# Mutating a nanobody against a Duganella DUF1425 protein

## The starting interface

The starting design is a nanobody that sits against the strands of a DUF1425 domain-containing protein from Duganella and reaches a neighboring short helix and loop. All structures and binding outcomes here are computed predictions, not measurements.

Target: MMKKIAASLAVLCSMQGCASINVDQITPNGGLVTAARNGAAFEEIPQTQIHQRDTLVVITRLKWDPQAGSAGTHAVNWTWYEGDKVVAVRDKNMRLEASPYRMYWRMPASGFDPGHYRVVVSIDKKVIDTQDYDIIQ

Starting nanobody: QVQLVESGGGLVQPGRSLRLSCAASGYTFSESDFAWYRQAPGKQRELVASIFYDGDTYYADSVKGRFTISRDNGKNTVYLQMNSLKPEDTAVYYCNVIFRRYWGQGTQVTVSS

Modelled complex:
């Protein structure tokens, strides 16, 4: 009876996120950037030229073995570059609850000067995805 | 179009605190994303901390746990609370709207005994 409780505790990961899936088993699943107009719903169709009047949408899609359930908690990073210079970073410890997994950021494109940008997505410091886009007036 | 004025820098001893302010005007503050950057002599300007319009934040590893970025939409002001200051924090500190190339004069922070 008491050994059954100990086995259950070994399976129960902490709320701080026991990573149950190694990052090498997590792969990109068709991430992209796109635009949405004025609070409207957006279509998940890539747009590489984004007007300052629109909303930039950065979509991250991931997959792993769906039979594994949760992948646990992972450090997910989005780093924006202009040329070789880091200009912005978002950094989150996230519980990846089920495969396939999808998340996105909405950002006013008016906050960007016109130019060419690259957003790089990493999980546990491993680069998973990269998307290039242009901001135009 | 956007004007950003940094203040609050100075000369302090290691281990002390400073609070930097960034007053913004001429722009829709509540819809903007802001960051603090710093530039030490002979080095490139680097990202220190960011605060997005939705309240999300980022900290460079070198300042994580010591610095806190915050914003007051009512005062159109971004703050950087800098605790446990070290000599390597010595730099001119700049605030900016993220993804914009305009730079003000910044505010000098010097950490020296």
């Amino acid at each position: 009876m008491m050994k059954k409780i100990a086995a259950s505790l070994a399976v129960l990961c902490s709320m701080q996120g026991c990573a149950s899936i190694n990052v090498d088993q997590i792969t990109p699943n068709g991430g992209l950037v796109t635009a949405a107009r004025n609070g409207a719903a957006f279509e998940e169709i890539p747009q590489t030229q984004i007007h300052q009047r629109d909303t930039l949408v950065v979509i991250t899609r991931l997959k792993w073995d769906p039979q594994a359930g949760s992948a646990g908690t992972h450090a997910v990073n989005w780093t924006w570059y202009e040329g070789d210079k880091v200009v912005a970073v978002r950094d989150k410890n996230m519980r990846l609850e089920a495969s396939p997994y999808r998340m996105y950021w909405r950002m006013p494109a008016s906050g960007f000067d016109p130019g060419h940008y690259r957003v790089v997505v990493s999980i546990d410091k491993k680069v998973i995805d990269t998307q290039d886009y242009d901001i135009i007036q | 179009q956007v004007q950003l004025v940094e203040s609050g820098g100075g000369l302090v001893q290691p281990g002390r605190s400073l609070r930097l302010s960034c007053a913004a005007s001429g722009y829709t503050f509540s819809e903007s994303d802001f960051a603090w950057y710093r530039q030490a002599p002979g080095k490139q300007r680097e990202l220190v901390a960011s605060i997005f319009y939705d309240g999300d934040t980022y900290y460079a590893d070198s300042v994580k746990g010591r610095f806190t970025i915050s914003r007051d939409n009512g005062k159109n002001t971004v703050y950087l609370q800098m605790n446990s200051l070290k000599p390597e924090d010595t730099a001119v500190y700049y605030c900016n709207v993220i993804f914009r190339r305009y730079w003000g004069q910044g505010t000098q922070v010097t950490v020296s005994s």

Numbering runs sequentially along each chain rather than following an antibody scheme.

The nanobody's CDR2 loop and nearby framework lie along target Val87 to Lys92, with binder Asp54 and Asp56 facing positive charges. In CDR3, binder Phe99 rests on a hydrophobic patch, while Arg100 and Arg101 meet acidic residues. CDR1 touches target Ser110 through Tyr27.

Each candidate is built from, and compared with, the best design so far, called the reference.

## CDR3 and CDR2

The first candidate changes binder Arg101 to Leu, which produces much weaker predicted binding. The arginine forms a salt bridge with target Glu82 and hydrogen bonds to target Asp113 and the Pro114 backbone. Leucine's side chain offers neither charge nor hydrogen bonds, a likely reason that no reliable pose emerges.

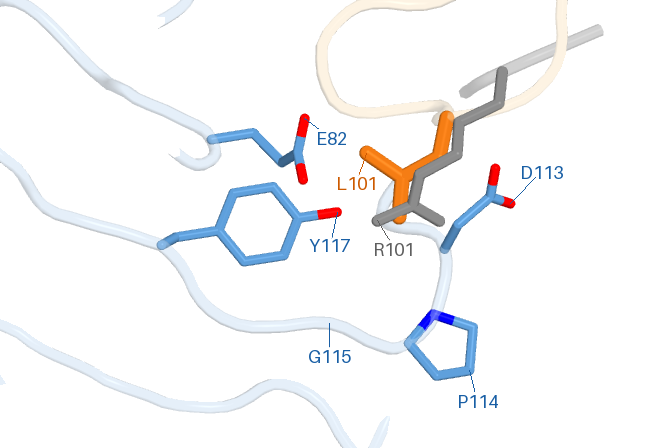
Binder Arg101 to Leu near target Glu82, Asp113 and Pro114, with the old side chain gray, the new one orange and target residues blue. Throughout, dashed lines are the polar contacts of just the one model drawn; the discussion ignores those that don't recur across predictions.

For the binder carrying Asp56 to Ser and Ile98 to Val, predicted association is strongly disfavored. Asp56 pairs with target Arg90 and Lys92, and Ile98 leans on target Ala88. Serine removes the charge and valine shortens the hydrophobic side chain. The candidate has no dependable pose, and either mutation could be responsible.

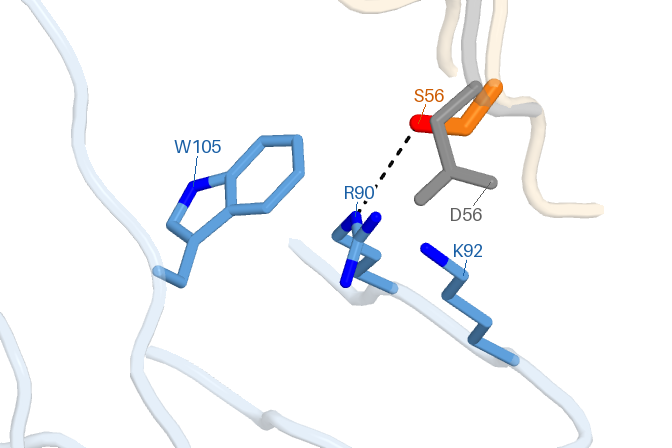
Binder Asp56 to Ser beside target Arg90, Lys92 and Trp105.

With Phe52 to Tyr and Arg100 to Lys, predicted affinity improves. Phe52 lies against target Val89, Arg90 and Met107. Tyrosine keeps the Arg90 contact and hydrogen bonds to the Val89 backbone, plausibly through its added hydroxyl. Lys100 preserves arginine's salt bridge with target Asp113 and hydrogen bond to the Ser110 backbone, and also contacts Gly111 and Phe112. Although binder Tyr53 loses its target contacts, the pair wins together and enters the reference.

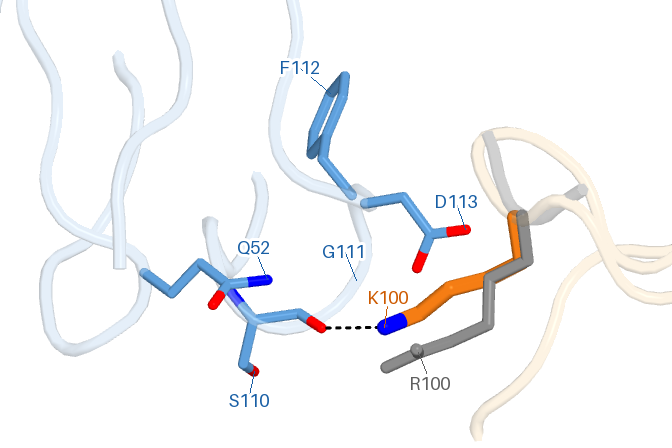
Binder Arg100 to Lys beside target Ser110, Gly111, Phe112 and Asp113.

The Phe99 to Ala candidate behaves as a badly compromised binder in the prediction. The ring nestles among target Trp80, Val87, Ala88, Phe112 and Tyr117, while its backbone hydrogen bonds to that of target Asp113. A methyl group cannot cover so much hydrophobic surface, which probably explains why the placement becomes uncertain.

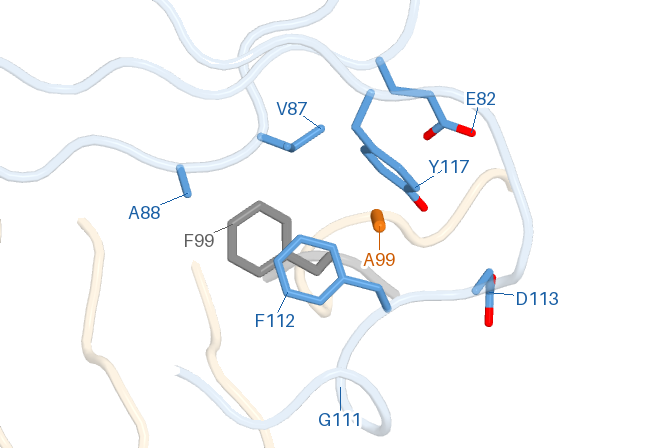
Binder Phe99 to Ala near target Val87, Ala88, Phe112 and Tyr117.

## CDR1 and the CDR2 side

When Asp33 to Asn is introduced into the reference, predicted binding improves. Neither residue at this CDR1 position touches the target consistently, though binder Leu47 gains contact with target Val89. Removing a negative charge may help indirectly, but the contacts do not establish why. Asn33 is carried forward.

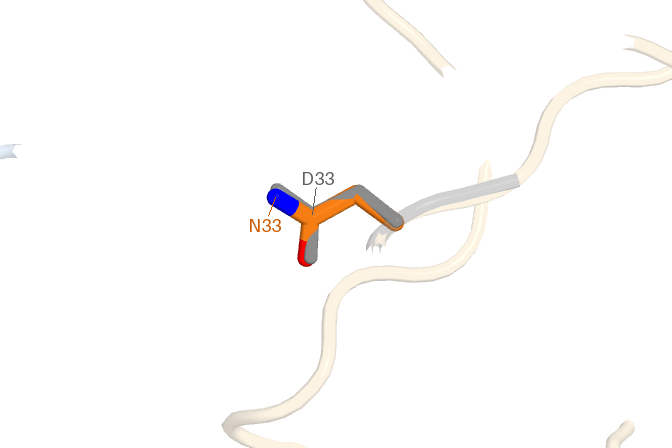
Binder Asp33 to Asn, with no target residue close enough to draw.

Changing Tyr52 to Pro together with Asp56 to Pro is predicted to be strongly destabilizing for binding. Proline can replace neither the tyrosine's hydrogen bond to target Val89 nor the aspartate's salt bridges with target Arg90 and Lys92. It also restricts the backbone and may distort CDR2. No convincing pose is found.

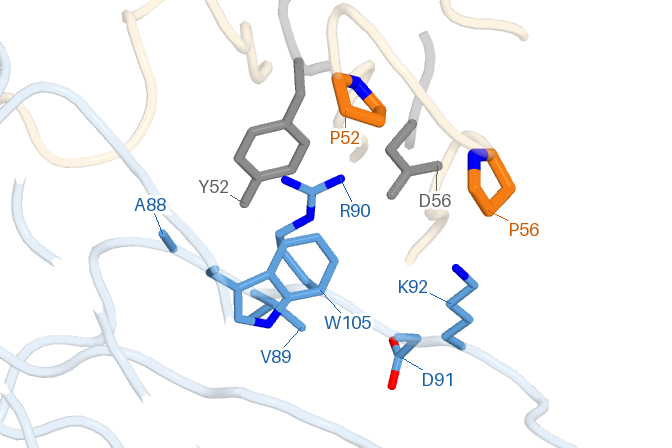
Binder Tyr52 to Pro and Asp56 to Pro near target Val89, Arg90 and Lys92.

Thr28 to Asn leaves predicted binding essentially unaltered. This exchanges one small polar residue for another in CDR1, and neither has a lasting contact with the target. The reference keeps Thr28.

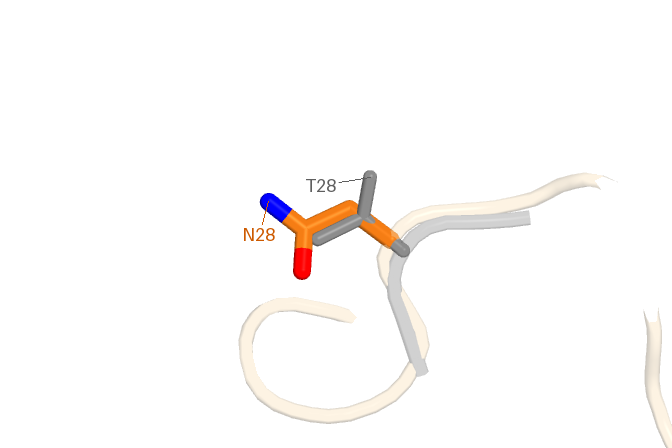
Binder Thr28 to Asn, with no target residue within drawing range.

With Tyr58 to Leu, modelled association is far less favorable than for the reference. Tyrosine lies over target Val89 and Asp91, and leucine touches both, plus Arg90. Elsewhere, binder Glu31 and Tyr52 gain contacts, but Tyr37 loses its hydrogen bond to the target backbone, Leu47 leaves target Val89, and Asp56 loses its salt bridge with target Lys92. The flat ring may keep its neighbors aligned in a way that branched leucine cannot.

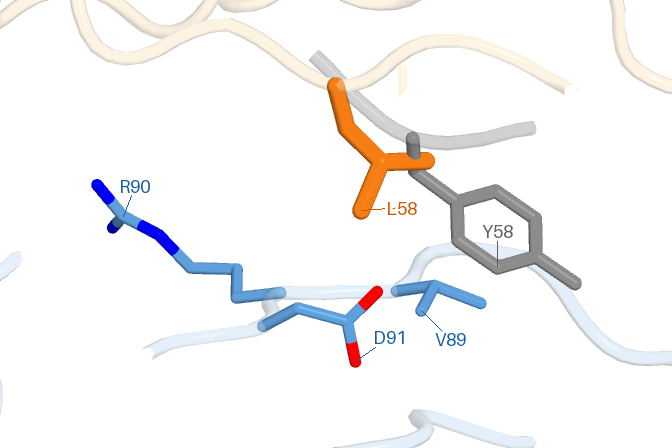
Binder Tyr58 to Leu against target Val89, Arg90 and Asp91.

Combining Asp56 to His with Phe99 to Ile sharply worsens predicted affinity. Histidine lacks the negative charge that pairs with target Arg90 and Lys92, and isoleucine lacks the ring that meets target Trp80 and Phe112. With both sides of the interface altered and no trustworthy pose, their effects cannot be separated.

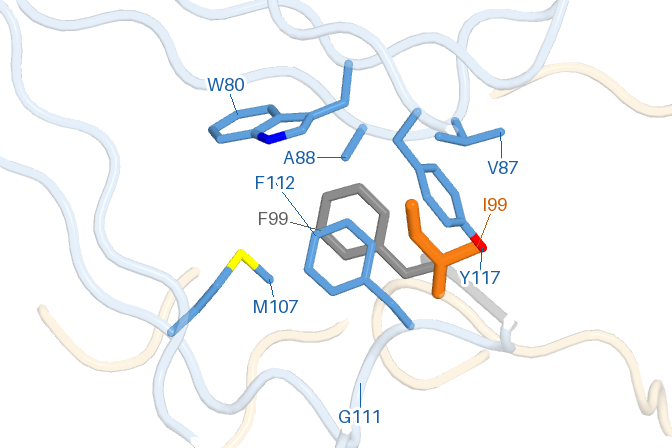
Binder Phe99 to Ile among target Trp80, Val87, Phe112 and Tyr117.

The candidate with Tyr52 to Leu and Asp56 to Glu is modelled as a much poorer binder. Leu52 touches target Arg90 and Trp105 but loses the hydrogen bond to Val89. Glu56 keeps the charge, yet only grazes target Arg90 and Lys92. Binder Asp54 also loses its salt bridge and Arg101 some of its contacts, despite gains at Glu31 and Tyr53. Side-chain length may matter alongside charge, although the paired mutations leave that unproven.

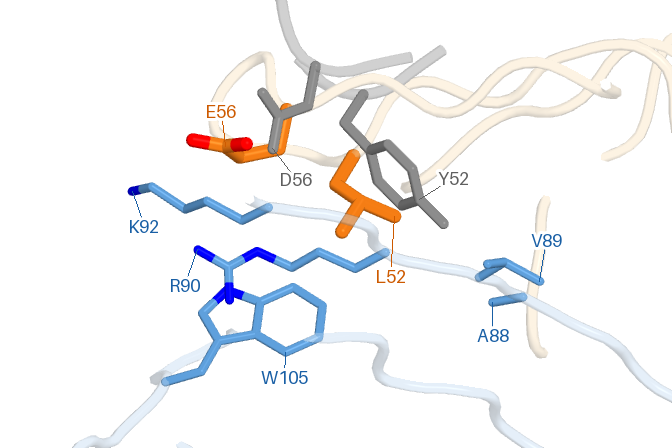
Binder Tyr52 to Leu and Asp56 to Glu near target Val89, Arg90, Lys92 and Trp105.

## Around positions 99 and 53

When Phe99 to Leu is introduced, predicted binding declines steeply, and no pose can be assigned with confidence. Leucine is hydrophobic, but smaller than phenylalanine and not flat. It probably fits less well between target Trp80, Val87 and Phe112.

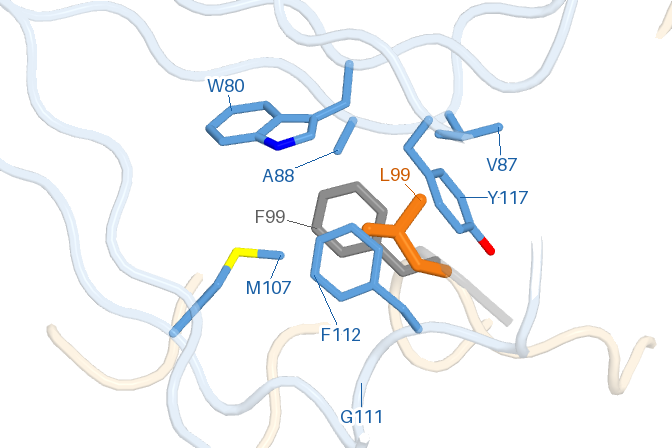
Binder Phe99 to Leu beside target Trp80, Val87, Phe112 and Tyr117.

Tyr53 to Ser is predicted to stabilize binding. The tyrosine touches the target in the starting design but no longer does so steadily in this reference, and neither does serine. Shedding an unused bulky ring might let CDR2 settle more easily, though the contacts offer no explanation. Ser53 joins the reference.

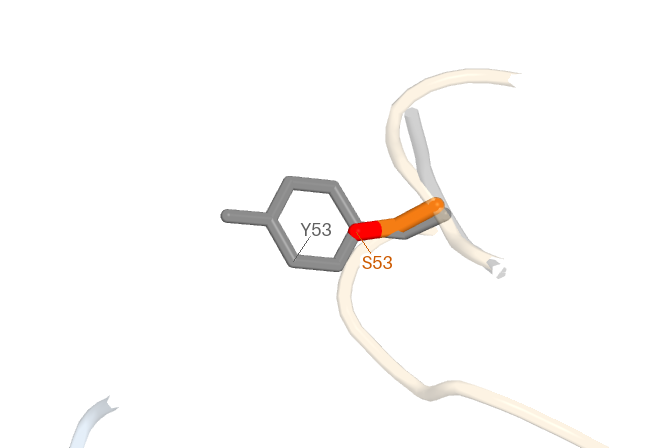
Binder Tyr53 to Ser, with no target residue near enough to show.

Phe99 to Tyr produces far weaker predicted binding. The new ring still meets target Trp80, Val87, Ala88 and Phe112, and the backbone bond to Asp113 remains. Packing against target Tyr117 gives way to a hydrogen bond from the binder backbone. These modest changes do not fully explain the loss, but the hydroxyl may be hard to accommodate in a snug hydrophobic site.

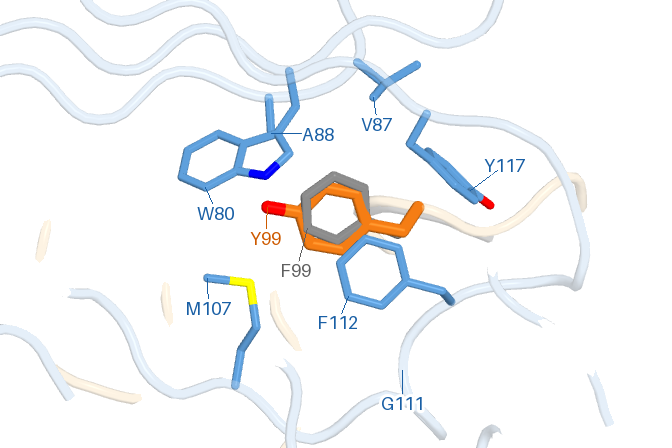
Binder Phe99 to Tyr among target Trp80, Val87, Phe112 and Tyr117.

For Phe99 to Leu, now on the reference containing Ser53, predicted association is strongly disfavored. This time there is a pose to inspect. Leucine reaches target Val87, Ala88, Phe112 and Tyr117, but loses Trp80 and the backbone bond to Asp113, consistent with a poorer fit. Binder Arg45 also comes close to target Lys85, where the like charges may repel.

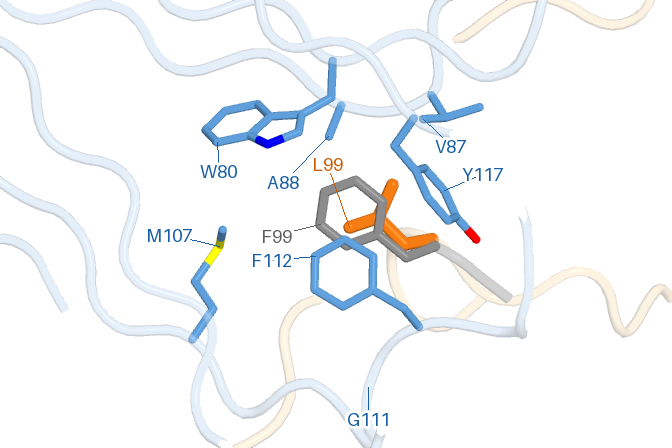
Binder Phe99 to Leu near target Trp80, Val87, Ala88 and Phe112.

Pairing Ile98 to Thr with Phe99 to Tyr greatly lowers predicted affinity. Ile98 only brushes the target in this reference, whereas threonine settles against target Ala88. Tyr99 keeps most of the ring's contacts but loses target Tyr117. Since Tyr99 alone brings a large drop, it could account for this one, and threonine does not rescue it.

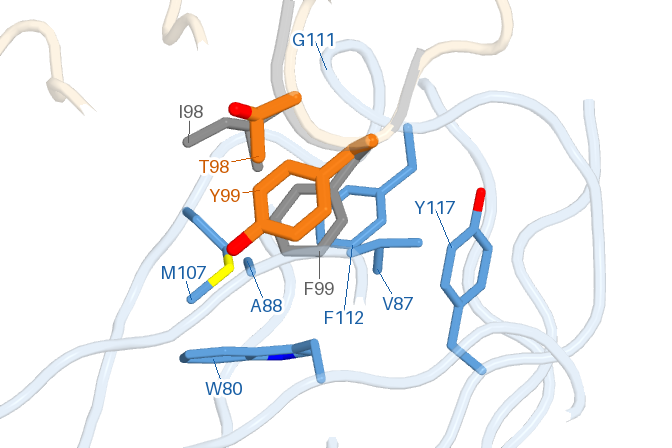
Binder Ile98 to Thr and Phe99 to Tyr near target Trp80, Val87, Ala88 and Tyr117.

## The charged end of CDR3

The Arg101 to Val candidate is predicted to be a severely weakened binder. Here arginine forms salt bridges with both target Glu82 and Asp113 and hydrogen bonds to the Pro114 backbone. Valine retains only the bond from its own backbone to Asp113. As with leucine, the likely cost is losing a long, positive side chain at an acidic site.

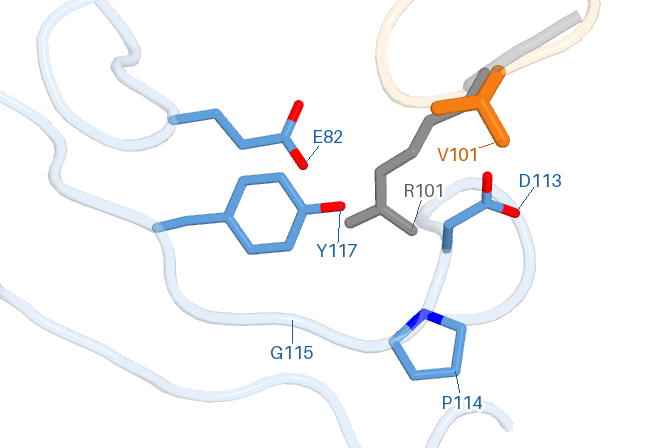
Binder Arg101 to Val beside target Glu82, Asp113 and Pro114.

When Lys100 is changed back to Arg, predicted binding holds steady. Both residues form a salt bridge with target Asp113, hydrogen bond to the Ser110 backbone and touch Gly111 and Phe112. This suggests that Tyr52 supplied the earlier paired gain, although the surrounding sequence has since changed. The reference keeps Lys100.

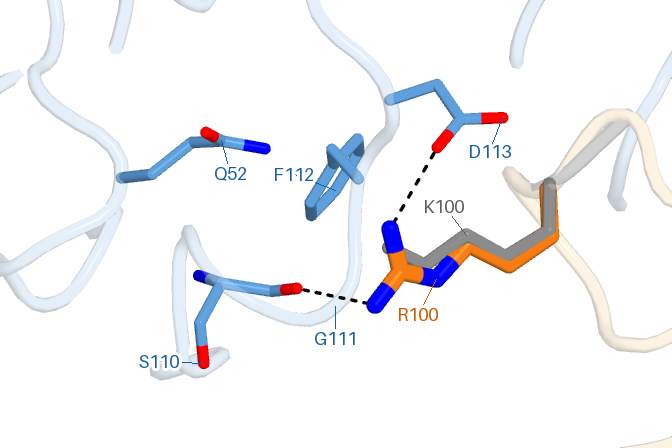
Binder Lys100 to Arg beside target Ser110, Gly111, Phe112 and Asp113.

## The resulting design

The best design carries Asp33 to Asn, Phe52 to Tyr, Tyr53 to Ser and Arg100 to Lys. Its interface is modelled with confidence, and its predicted binding is far better than that of the start.

Final nanobody: QVQLVESGGGLVQPGRSLRLSCAASGYTFSESNFAWYRQAPGKQRELVASIYSDGDTYYADSVKGRFTISRDNGKNTVYLQMNSLKPEDTAVYYCNVIFKRYWGQGTQVTVSS

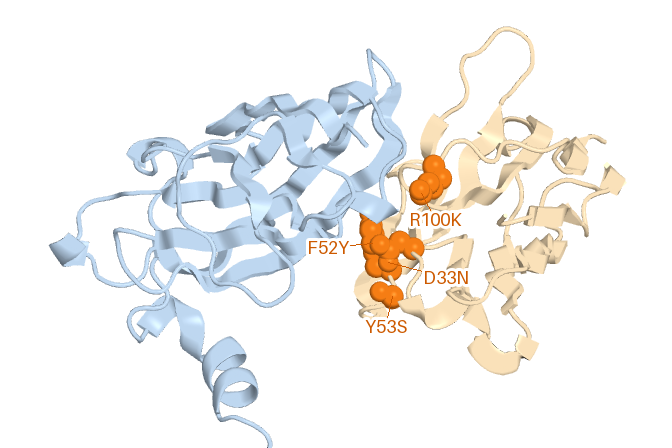
The final complex, with the target pale blue, the binder pale orange and side chains that differ from the start shown as orange spheres.

## What this target wants

In CDR3, the predictions favor phenylalanine at binder position 99, against the patch formed by target Trp80, Val87, Ala88, Phe112 and Tyr117. Alanine, leucine and even tyrosine are poor substitutes. They also favor lysine or arginine at 100, facing target Asp113, and arginine at 101, reaching target Glu82 and Asp113.

Along the target strand, the favored arrangement has binder Tyr52 hydrogen bonding to the Val89 backbone and Tyr58 covering Val89 and Asp91, supported by framework Tyr37 and Leu47. Binder Asp54 and Asp56 complement target Arg90 and Lys92. Every candidate that replaces Asp56 fares badly, though each also carries another mutation, and Asp54 is untested. Just outside the contact surface, binder Asn33 and Ser53 are favored for reasons the contacts leave open.

The predictions argue against changing the ring at binder position 99, putting aliphatic residues at 101, replacing Tyr58 with leucine, or placing prolines at both 52 and 56.